# Nanobody design against a Poribacteria zinc/iron-chelating domain-containing protein

Target, the zinc/iron-chelating domain-containing protein from Poribacteria bacterium: MGVNKECGSCTMCCKLLGIPEIQKPANQWCENCNVGKGCQIYQNRPFSCHQFDCLWLQLDGIPEEFRPDKTQVVLSLTDHYDEDIVAYCDPDTPDNWRNGAFGKWLLNTANKLSERLFVVCGDDRKVVRLGSVATDKKSKV

Starting nanobody (numbered sequentially, not by an antibody scheme): QLQLVESGGGLVQAGGSMRLSCAASRNIRFNPVGWHRQAPGKQRELVAKILLSRTDYADSVKGRFTISRDNTKNTVYLQMNSLKVEDTAVYYCAAEIVSTDEYYWGQGTQVTVSS

Structure prediction before any mutation:
Amino acid sequence: MGVNKECGSCTMCCKLLGIPEIQKPANQWCENCNVGKGCQIYQNRPFSCHQFDCLWLQLDGIPEEFRPDKTQVVLSLTDHYDEDIVAYCDPDTPDNWRNGAFGKWLLNTANKLSERLFVVCGDDRKVVRLGSVATDKKSKV
Amino acid sequence: QLQLVESGGGLVQAGGSMRLSCAASRNIRFNPVGWHRQAPGKQRELVAKILLSRTDYADSVKGRFTISRDNTKNTVYLQMNSLKVEDTAVYYCAAEIVSTDEYYWGQGTQVTVSS
Repeated sequence: MGVNKECGSCTMCCKLLGIPEIQKPANQWCENCNVGKGCQIYQNRPFSCHQFDCLWLQLDGIPEEFRPDKTQVVLSLTDHYDEDIVAYCDPDTPDNWRNGAFGKWLLNTANKLSERLFVVCGDDRKVVRLGSVATDKKSKV
Repeated sequence: QLQLVESGGGLVQAGGSMRLSCAASRNIRFNPVGWHRQAPGKQRELVAKILLSRTDYADSVKGRFTISRDNTKNTVYLQMNSLKVEDTAVYYCAAEIVSTDEYYWGQGTQVTVSS
């Protein structure tokens, strides 16, 4: 498990993710989701849900205000080589990934892990290239 | 809080090999982990760093040292081959919290290379 965080009342992945095993399309609430409370079948989740790497759970130090249900952005890693963050955005709020304190934090975090951020919103998929910015990687002792 | 414990240091003859371990108190898959060393009277220097699958090395150890990770054991290793007297130092492992820029350090392990 990750860094001892829990979903709490966050159910955002139950909307944004497609779940092939139960033919749930992306960006629609799962019928097994009690929105804002949790998955009704959590211990018997489909394989796709069980294997999903939610970075809110995996990456330590994320401020509580950046939990996916508050940002409408679910963060994960790409399927092939897990060096890149992918932001799954709610199509109802497509620009949240780049706005305010969350956007600044996301771009900085993605830059530290790789020089790219993948953004998925509905059918739109893009790669944001962040570049190698030396001033953002301070040495700490 | 993240705790790091180094082990594996000691006395070794020049030309020898040694493996250091850095055990973390929790999962560090997404934490950049570096090995640093500090020789007497010198500044602490980064020796090797691992982040996910990417590794980086100081020029002075490239080809001789290998950093690796076992995520099932929350442990990062430094394999040191062809050791030289100038490799004598206290070796520290450090992990970065990328979301906050905080660093956590181990207590260090002494490596002494005798000629």

All structures and binding effects described here were predicted computationally, not measured in experiments.

## CDR1 and the center of CDR3

The first variant was P32L+V98P. Binder P32 had no stable contact, while V98 lay against target L59 and hydrogen-bonded through its backbone to target K112. The variant ranked lower than the starting design and could not be placed reliably. Proline lacks an amide hydrogen and restricts the backbone, so it may have distorted CDR3.

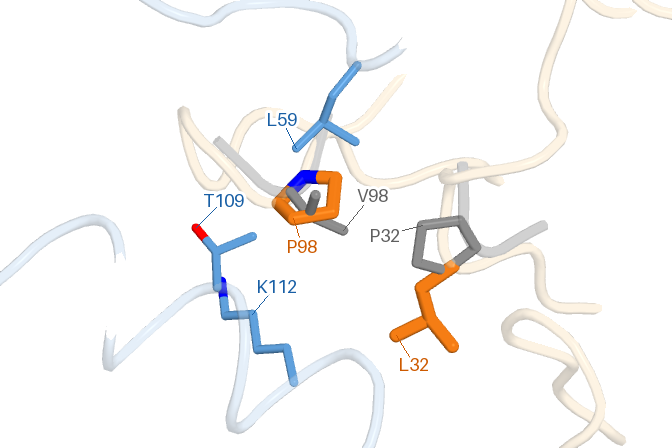
P32L+V98P near target L59, T109 and K112, with old side chains in gray, new ones in orange and target residues in blue. Here and below, any dashes link polar atoms that lie close in one sampled model; the text follows the consensus of the predictions, so the two can differ.

F30Y+V98P paired the same proline with an edit to binder F30, which sat among target L55, Q58, L59 and L77. It came out behind in the prediction, with no clear binding mode. The shared proline was the likelier cause.

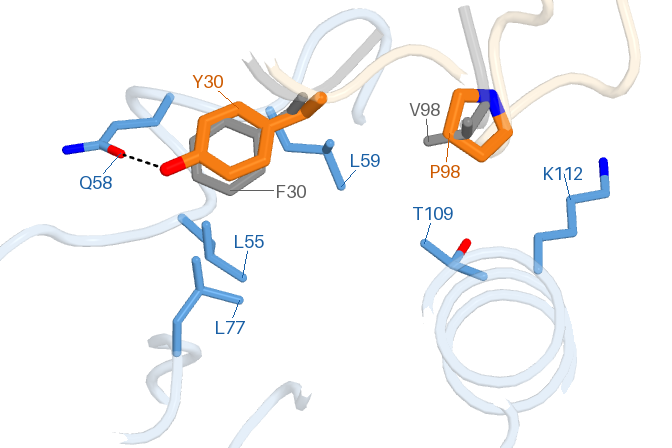
F30Y+V98P with target L55, Q58, L59, L77 and K112.

R26N+V98W changed V98 again, along with binder R26, which touched target V3 and formed a salt bridge with target D60. The pair was expected to reduce affinity, and its placement was uncertain. Either the lost charge or the bulk of tryptophan could have been responsible.

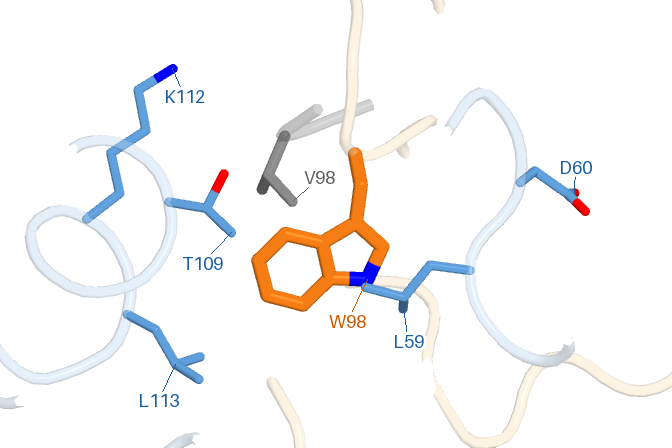
V98W beside target L59, T109, K112 and L113.

F30Y+T100N combined the tyrosine with an edit to binder T100, which rested on target G61. This variant ranked higher and became the current lead. Y30 stayed against target Q58 and L77 and hydrogen-bonded to target D53, while N100 only grazed G61. Binder S53 also gained a backbone hydrogen bond to target E83. Tyrosine plausibly helped by adding a polar tip to a well-seated ring, though neither edit was tested alone.

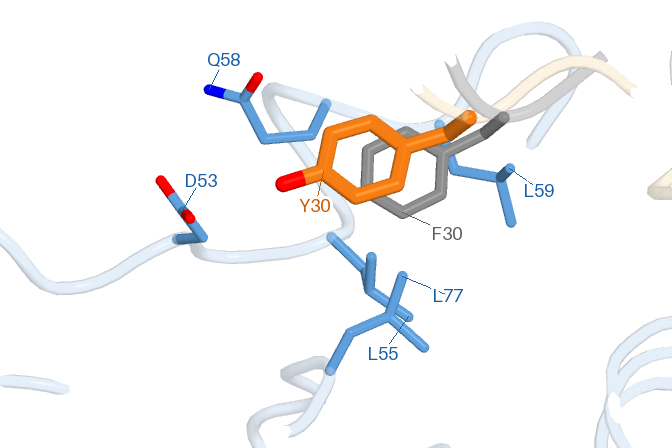
F30Y among target D53, L55, Q58, L59 and L77.

## CDR2 and the surrounding loop contacts

In S53R+T55I+Y103I, only binder S53 had a steady partner beforehand, through its hydrogen bonds to target E83. The variant ranked about level with the current lead and was not kept. R53 lay against E83 without those bonds, neither isoleucine made lasting contact, and binder N31 lost a hydrogen bond to target D60. Charge attraction to E83 may have offset the losses.

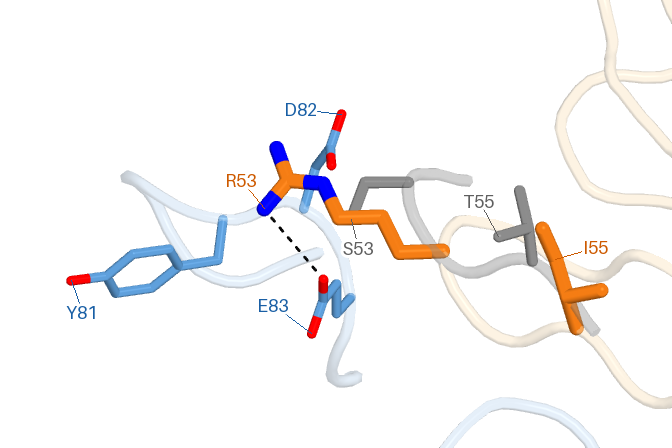
S53R+T55I with target Y81, D82 and E83.

V98P+D101G+Y103I altered binder V98, then against target L59 and L113, binder D101, salt-bridged to target K112, and the unengaged Y103. It came out far behind in the prediction, with no dependable complex. Proline again may have bent CDR3 out of shape.

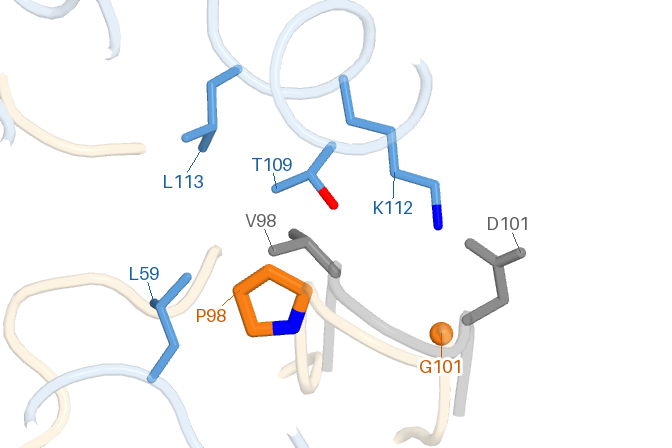
V98P+D101G near target L59, K112 and L113.

Y30R+I97R+S99R put arginines at three contact points. Y30 had met target D53, Q58 and L77, and I97 target D60. S99 had nestled against target G61, I62 and W105, hydrogen-bonding to W105 and the backbone of D60 and G61. The edits were expected to reduce affinity sharply. No reliable arrangement emerged, probably because the long side chains did not fit, despite the acidic residues nearby.

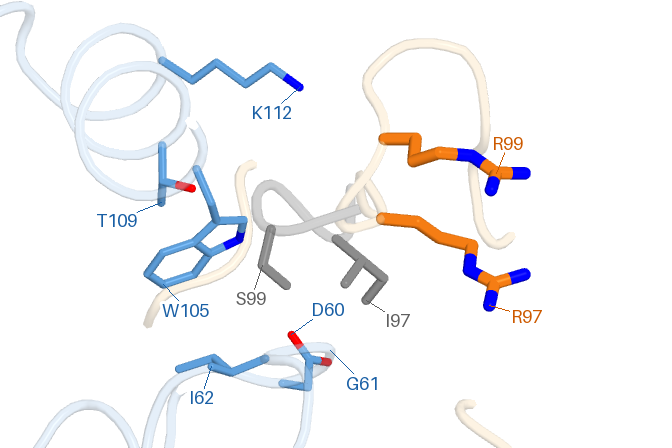
I97R+S99R overlaid on the earlier design's pose, with target D60, G61, I62 and W105.

Before N31G+L52K+N100G, binder N31 bonded to target D60, L52 leaned on target L77 and E83, and N100 skimmed target G61. The variant ranked far lower, and its position was unresolved. Lysine may have suited L77 poorly, or the glycines may have loosened their loops.

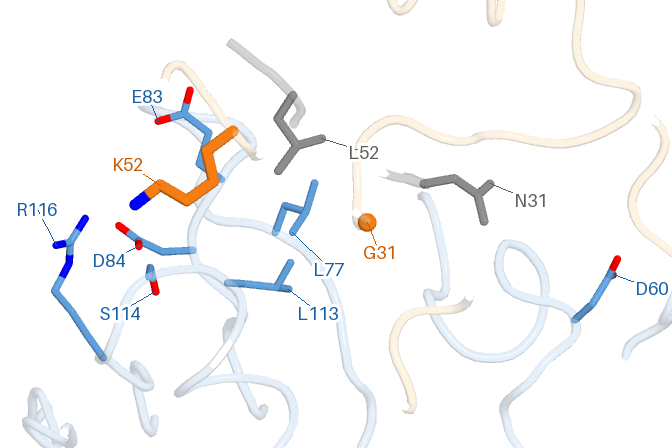
N31G+L52K with target D60, L77, E83 and L113.

N27I+L52G+S53T changed binder N27, which brushed target V3, and both L52 and S53, which met target E83. The prediction put it far behind and gave no trustworthy contacts. Glycine removed the side chain that had covered target L77, a plausible contributor.

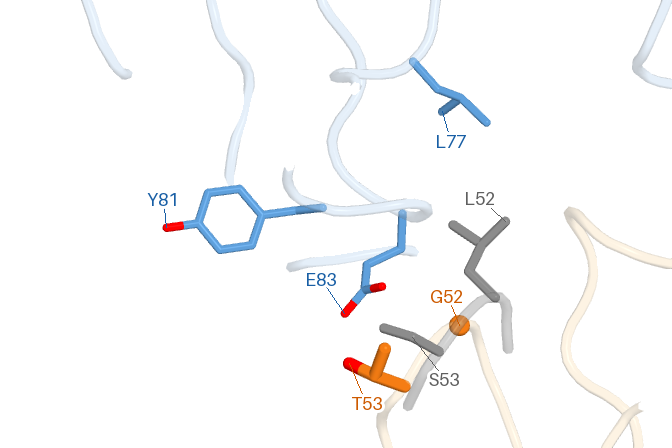
L52G+S53T near target L77, Y81 and E83.

Y30H+R54S replaced the binder's ring beside target Q58 and L77 and an arginine that hydrogen-bonded to the backbone of target L113. A large reduction in affinity was expected, and the binding geometry was unclear. Histidine is smaller and more polar than tyrosine, and serine probably could not reach L113.

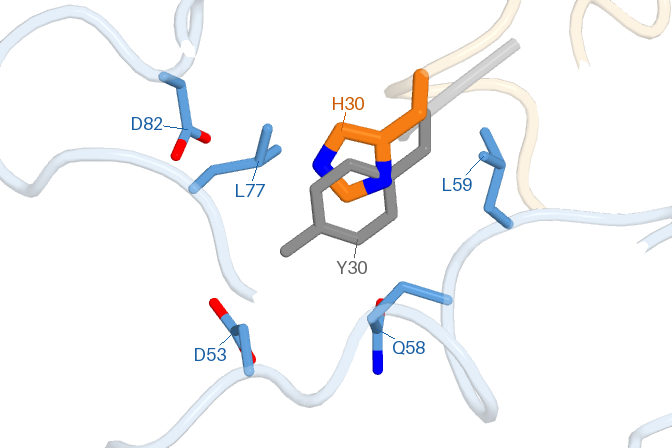
Y30H among target D53, Q58, L59 and L77.

## Around target D60 and E83

R26V+S99T removed the binder's salt bridge to target D60 and added a methyl group to the serine beside target G61 and W105. It ranked lower, without a settled placement. The missing charge, crowding by threonine, or both could have accounted for this.

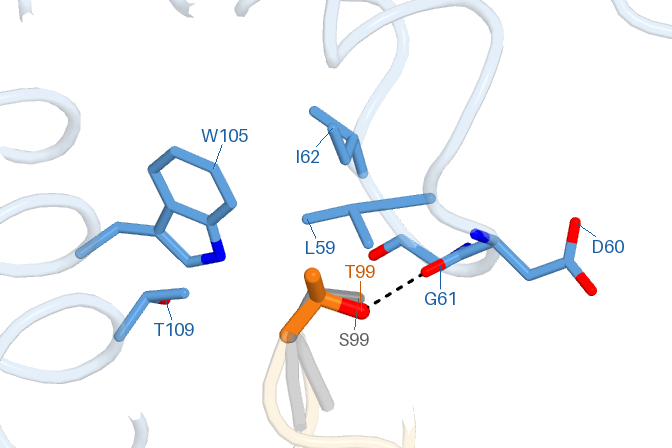
S99T beside target D60, G61, I62 and W105.

L52P+S53R+S99D edited two binder residues touching target E83, plus the serine bonded to the target backbone at D60 and G61. It came out far behind in the prediction, and no contacts could be assigned. Aspartate cannot donate a hydrogen bond as the serine hydroxyl does, and proline may have reshaped CDR2.

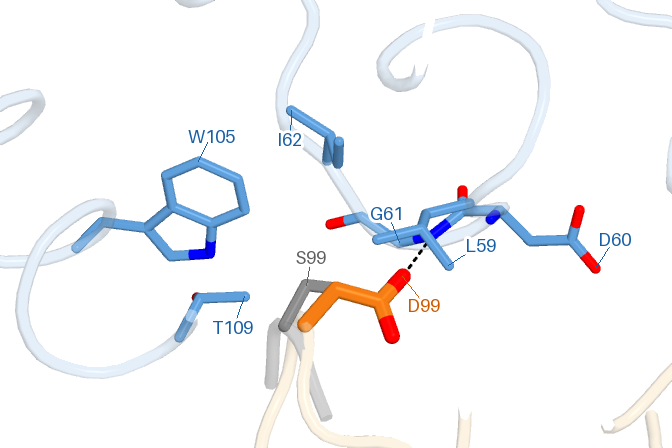
S99D with target D60, G61, I62 and W105.

S53R+R54H exchanged the binder residues bonded to target E83 and the L113 backbone. The pair was expected to reduce affinity and yielded no convincing complex. Because S53R had been tolerated in other company, suspicion fell on the shorter, mostly uncharged H54.

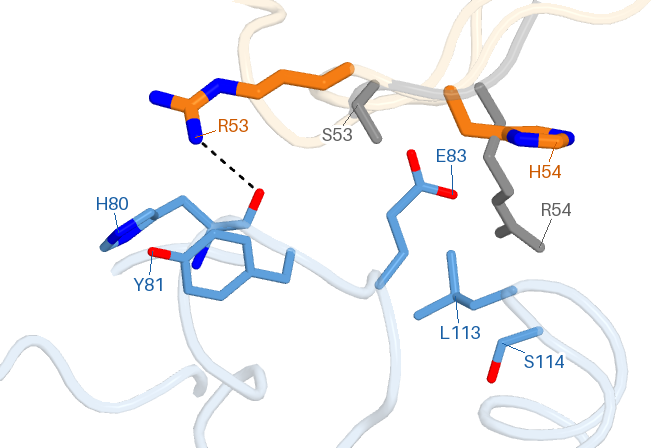
S53R+R54H near target Y81, E83, L113 and S114.

## Around target K112 and the target's C-terminal tail

N31E+D101V replaced the binder's hydrogen-bond partner for target D60 and its salt-bridge partner for target K112. The variant ranked far lower, leaving its orientation in doubt. Repulsion between E31 and D60 was one possible reason, and a poorly fitting valine another.

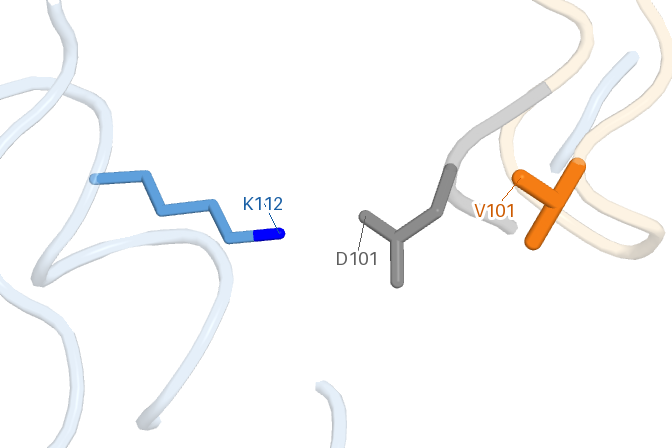
D101V beside target K112.

L51V+D101G+Y103I shortened binder L51, which touched target L113, removed the D101 salt bridge to target K112, and replaced the unengaged Y103. It came out far ahead in the prediction and became the current lead.

The nanobody shifted on the target. V51 touched target V133 as well as L113, I103 met target V141, and G101 only brushed K112. Binder R29 gained a salt bridge to target E83, and binder P32 settled against target L113 and S139. In exchange, binder N31, V98 and S99 lost their respective links to target D60, L59 and the G61 backbone.

The smaller side chains may have made room for the target's tail and its hydrophobic valines. No single edit could be credited, but D101G and Y103I were compatible with a strong prediction, which pointed to V98P as the problem in their earlier combination.

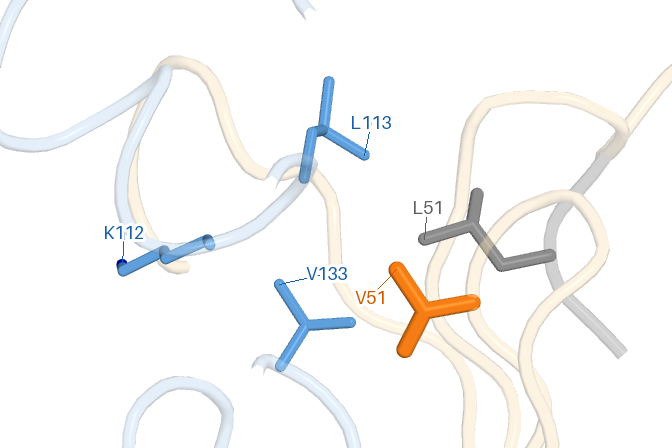
L51V with target K112, L113 and V133.

P32L+A95F+S99R enlarged three binder residues: P32 against target L113 and S139, A95 at the edge of target V141, and S99 beside target D60, G61, I62 and W105. It ranked far lower than the current lead and had no well-defined placement. Crowding was the likely reason, though its source was not isolated.

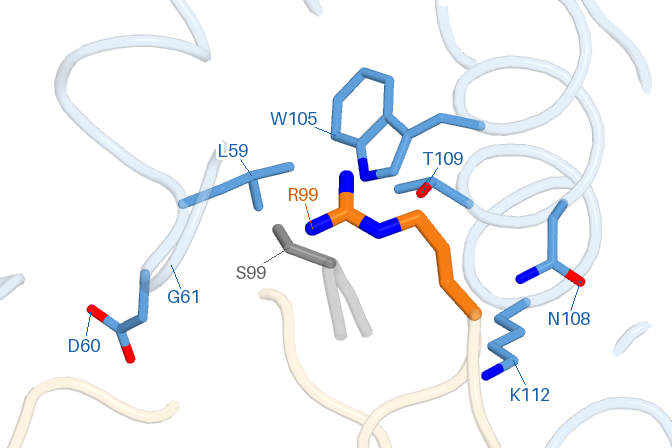
S99R superimposed on the earlier design's pose, with target D60, G61, W105 and T109.

In R26E+A94V+E96Y, binder R26 had paired with target D60, A94 had touched target V141, and E96 had held target K112 by a salt bridge and S139 by a hydrogen bond. The edits were expected to reduce affinity greatly, and the modelled complex was unreliable. Losing two charge pairs while setting an acid beside D60 probably contributed.

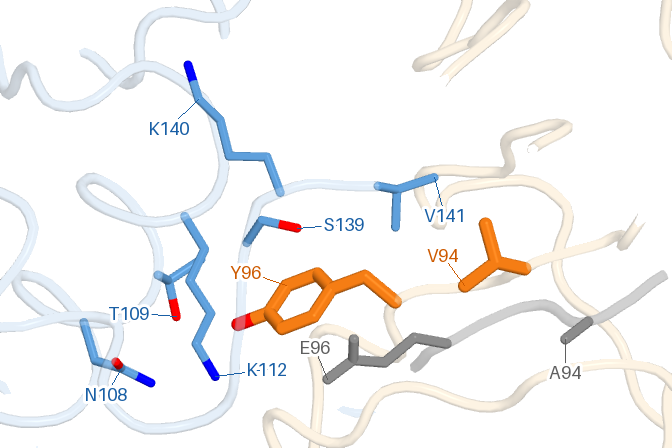
A94V+E96Y near target K112, S139 and V141.

## The CDR2 and CDR3 tips

L52Q+S53K+S99I changed binder L52, against target L77 and E83, S53, bonded to target E83, and S99, bonded to target W105 and the D60 backbone. This variant ranked far lower, with no firm binding mode. Isoleucine's added bulk and missing hydroxyl may have disrupted the CDR3 tip, while glutamine made a less hydrophobic partner for L77.

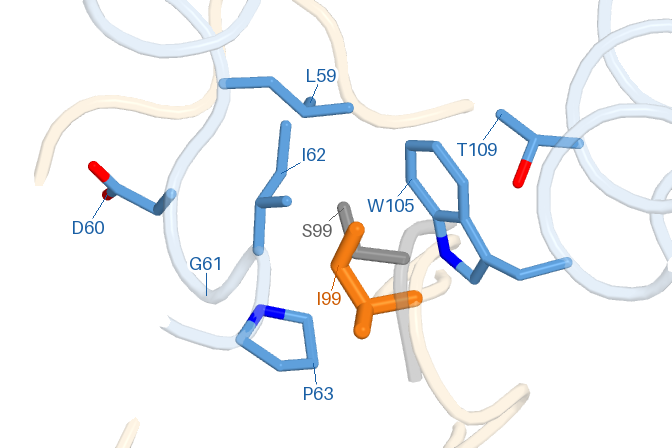
S99I among target D60, G61, I62 and W105.

## The complete interface

The best design carried F30Y+L51V+T100N+D101G+Y103I. It ranked far higher than the starting nanobody, and its interface was predicted with confidence.

Final sequence: QLQLVESGGGLVQAGGSMRLSCAASRNIRYNPVGWHRQAPGKQRELVAKIVLSRTDYADSVKGRFTISRDNTKNTVYLQMNSLKVEDTAVYYCAAEIVSNGEIYWGQGTQVTVSS

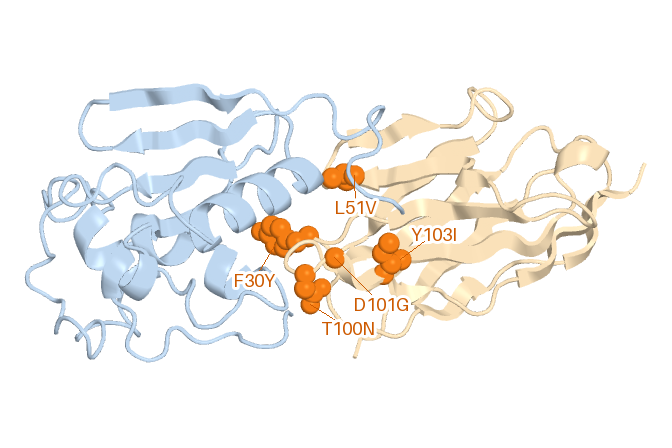
The final complex, with the target in pale blue, the binder in pale orange and side chains that differ from the start as orange spheres.

The predictions favored a large aromatic side chain at binder position 30, among target L55, Q58, L59 and L77, with binder L52 also covering L77. In CDR3 they favored compact, hydrophobic V98 against target T109, K112 and L113, and the small hydroxyl of S99 at the target's D60 backbone. Modest nonpolar side chains suited the target's tail, with binder V51 on V133 and binder A94 and I103 on V141.

Complementary polar groups surrounded these contacts. Binder R26 paired with target D60, R29 with target D53 and E83, R54 with target D84 and E115, and E96 with target K112, while binder S53 hydrogen-bonded to E83. The salt bridge from binder D101 was dispensable in the shifted pose.

The predictions disfavored variants with proline or tryptophan at binder position 98, larger replacements for S99, polar residues, glycine or proline at 52, or loss of R26 or R54. All of these came with other edits, so each is a caution drawn from combinations rather than an isolated effect.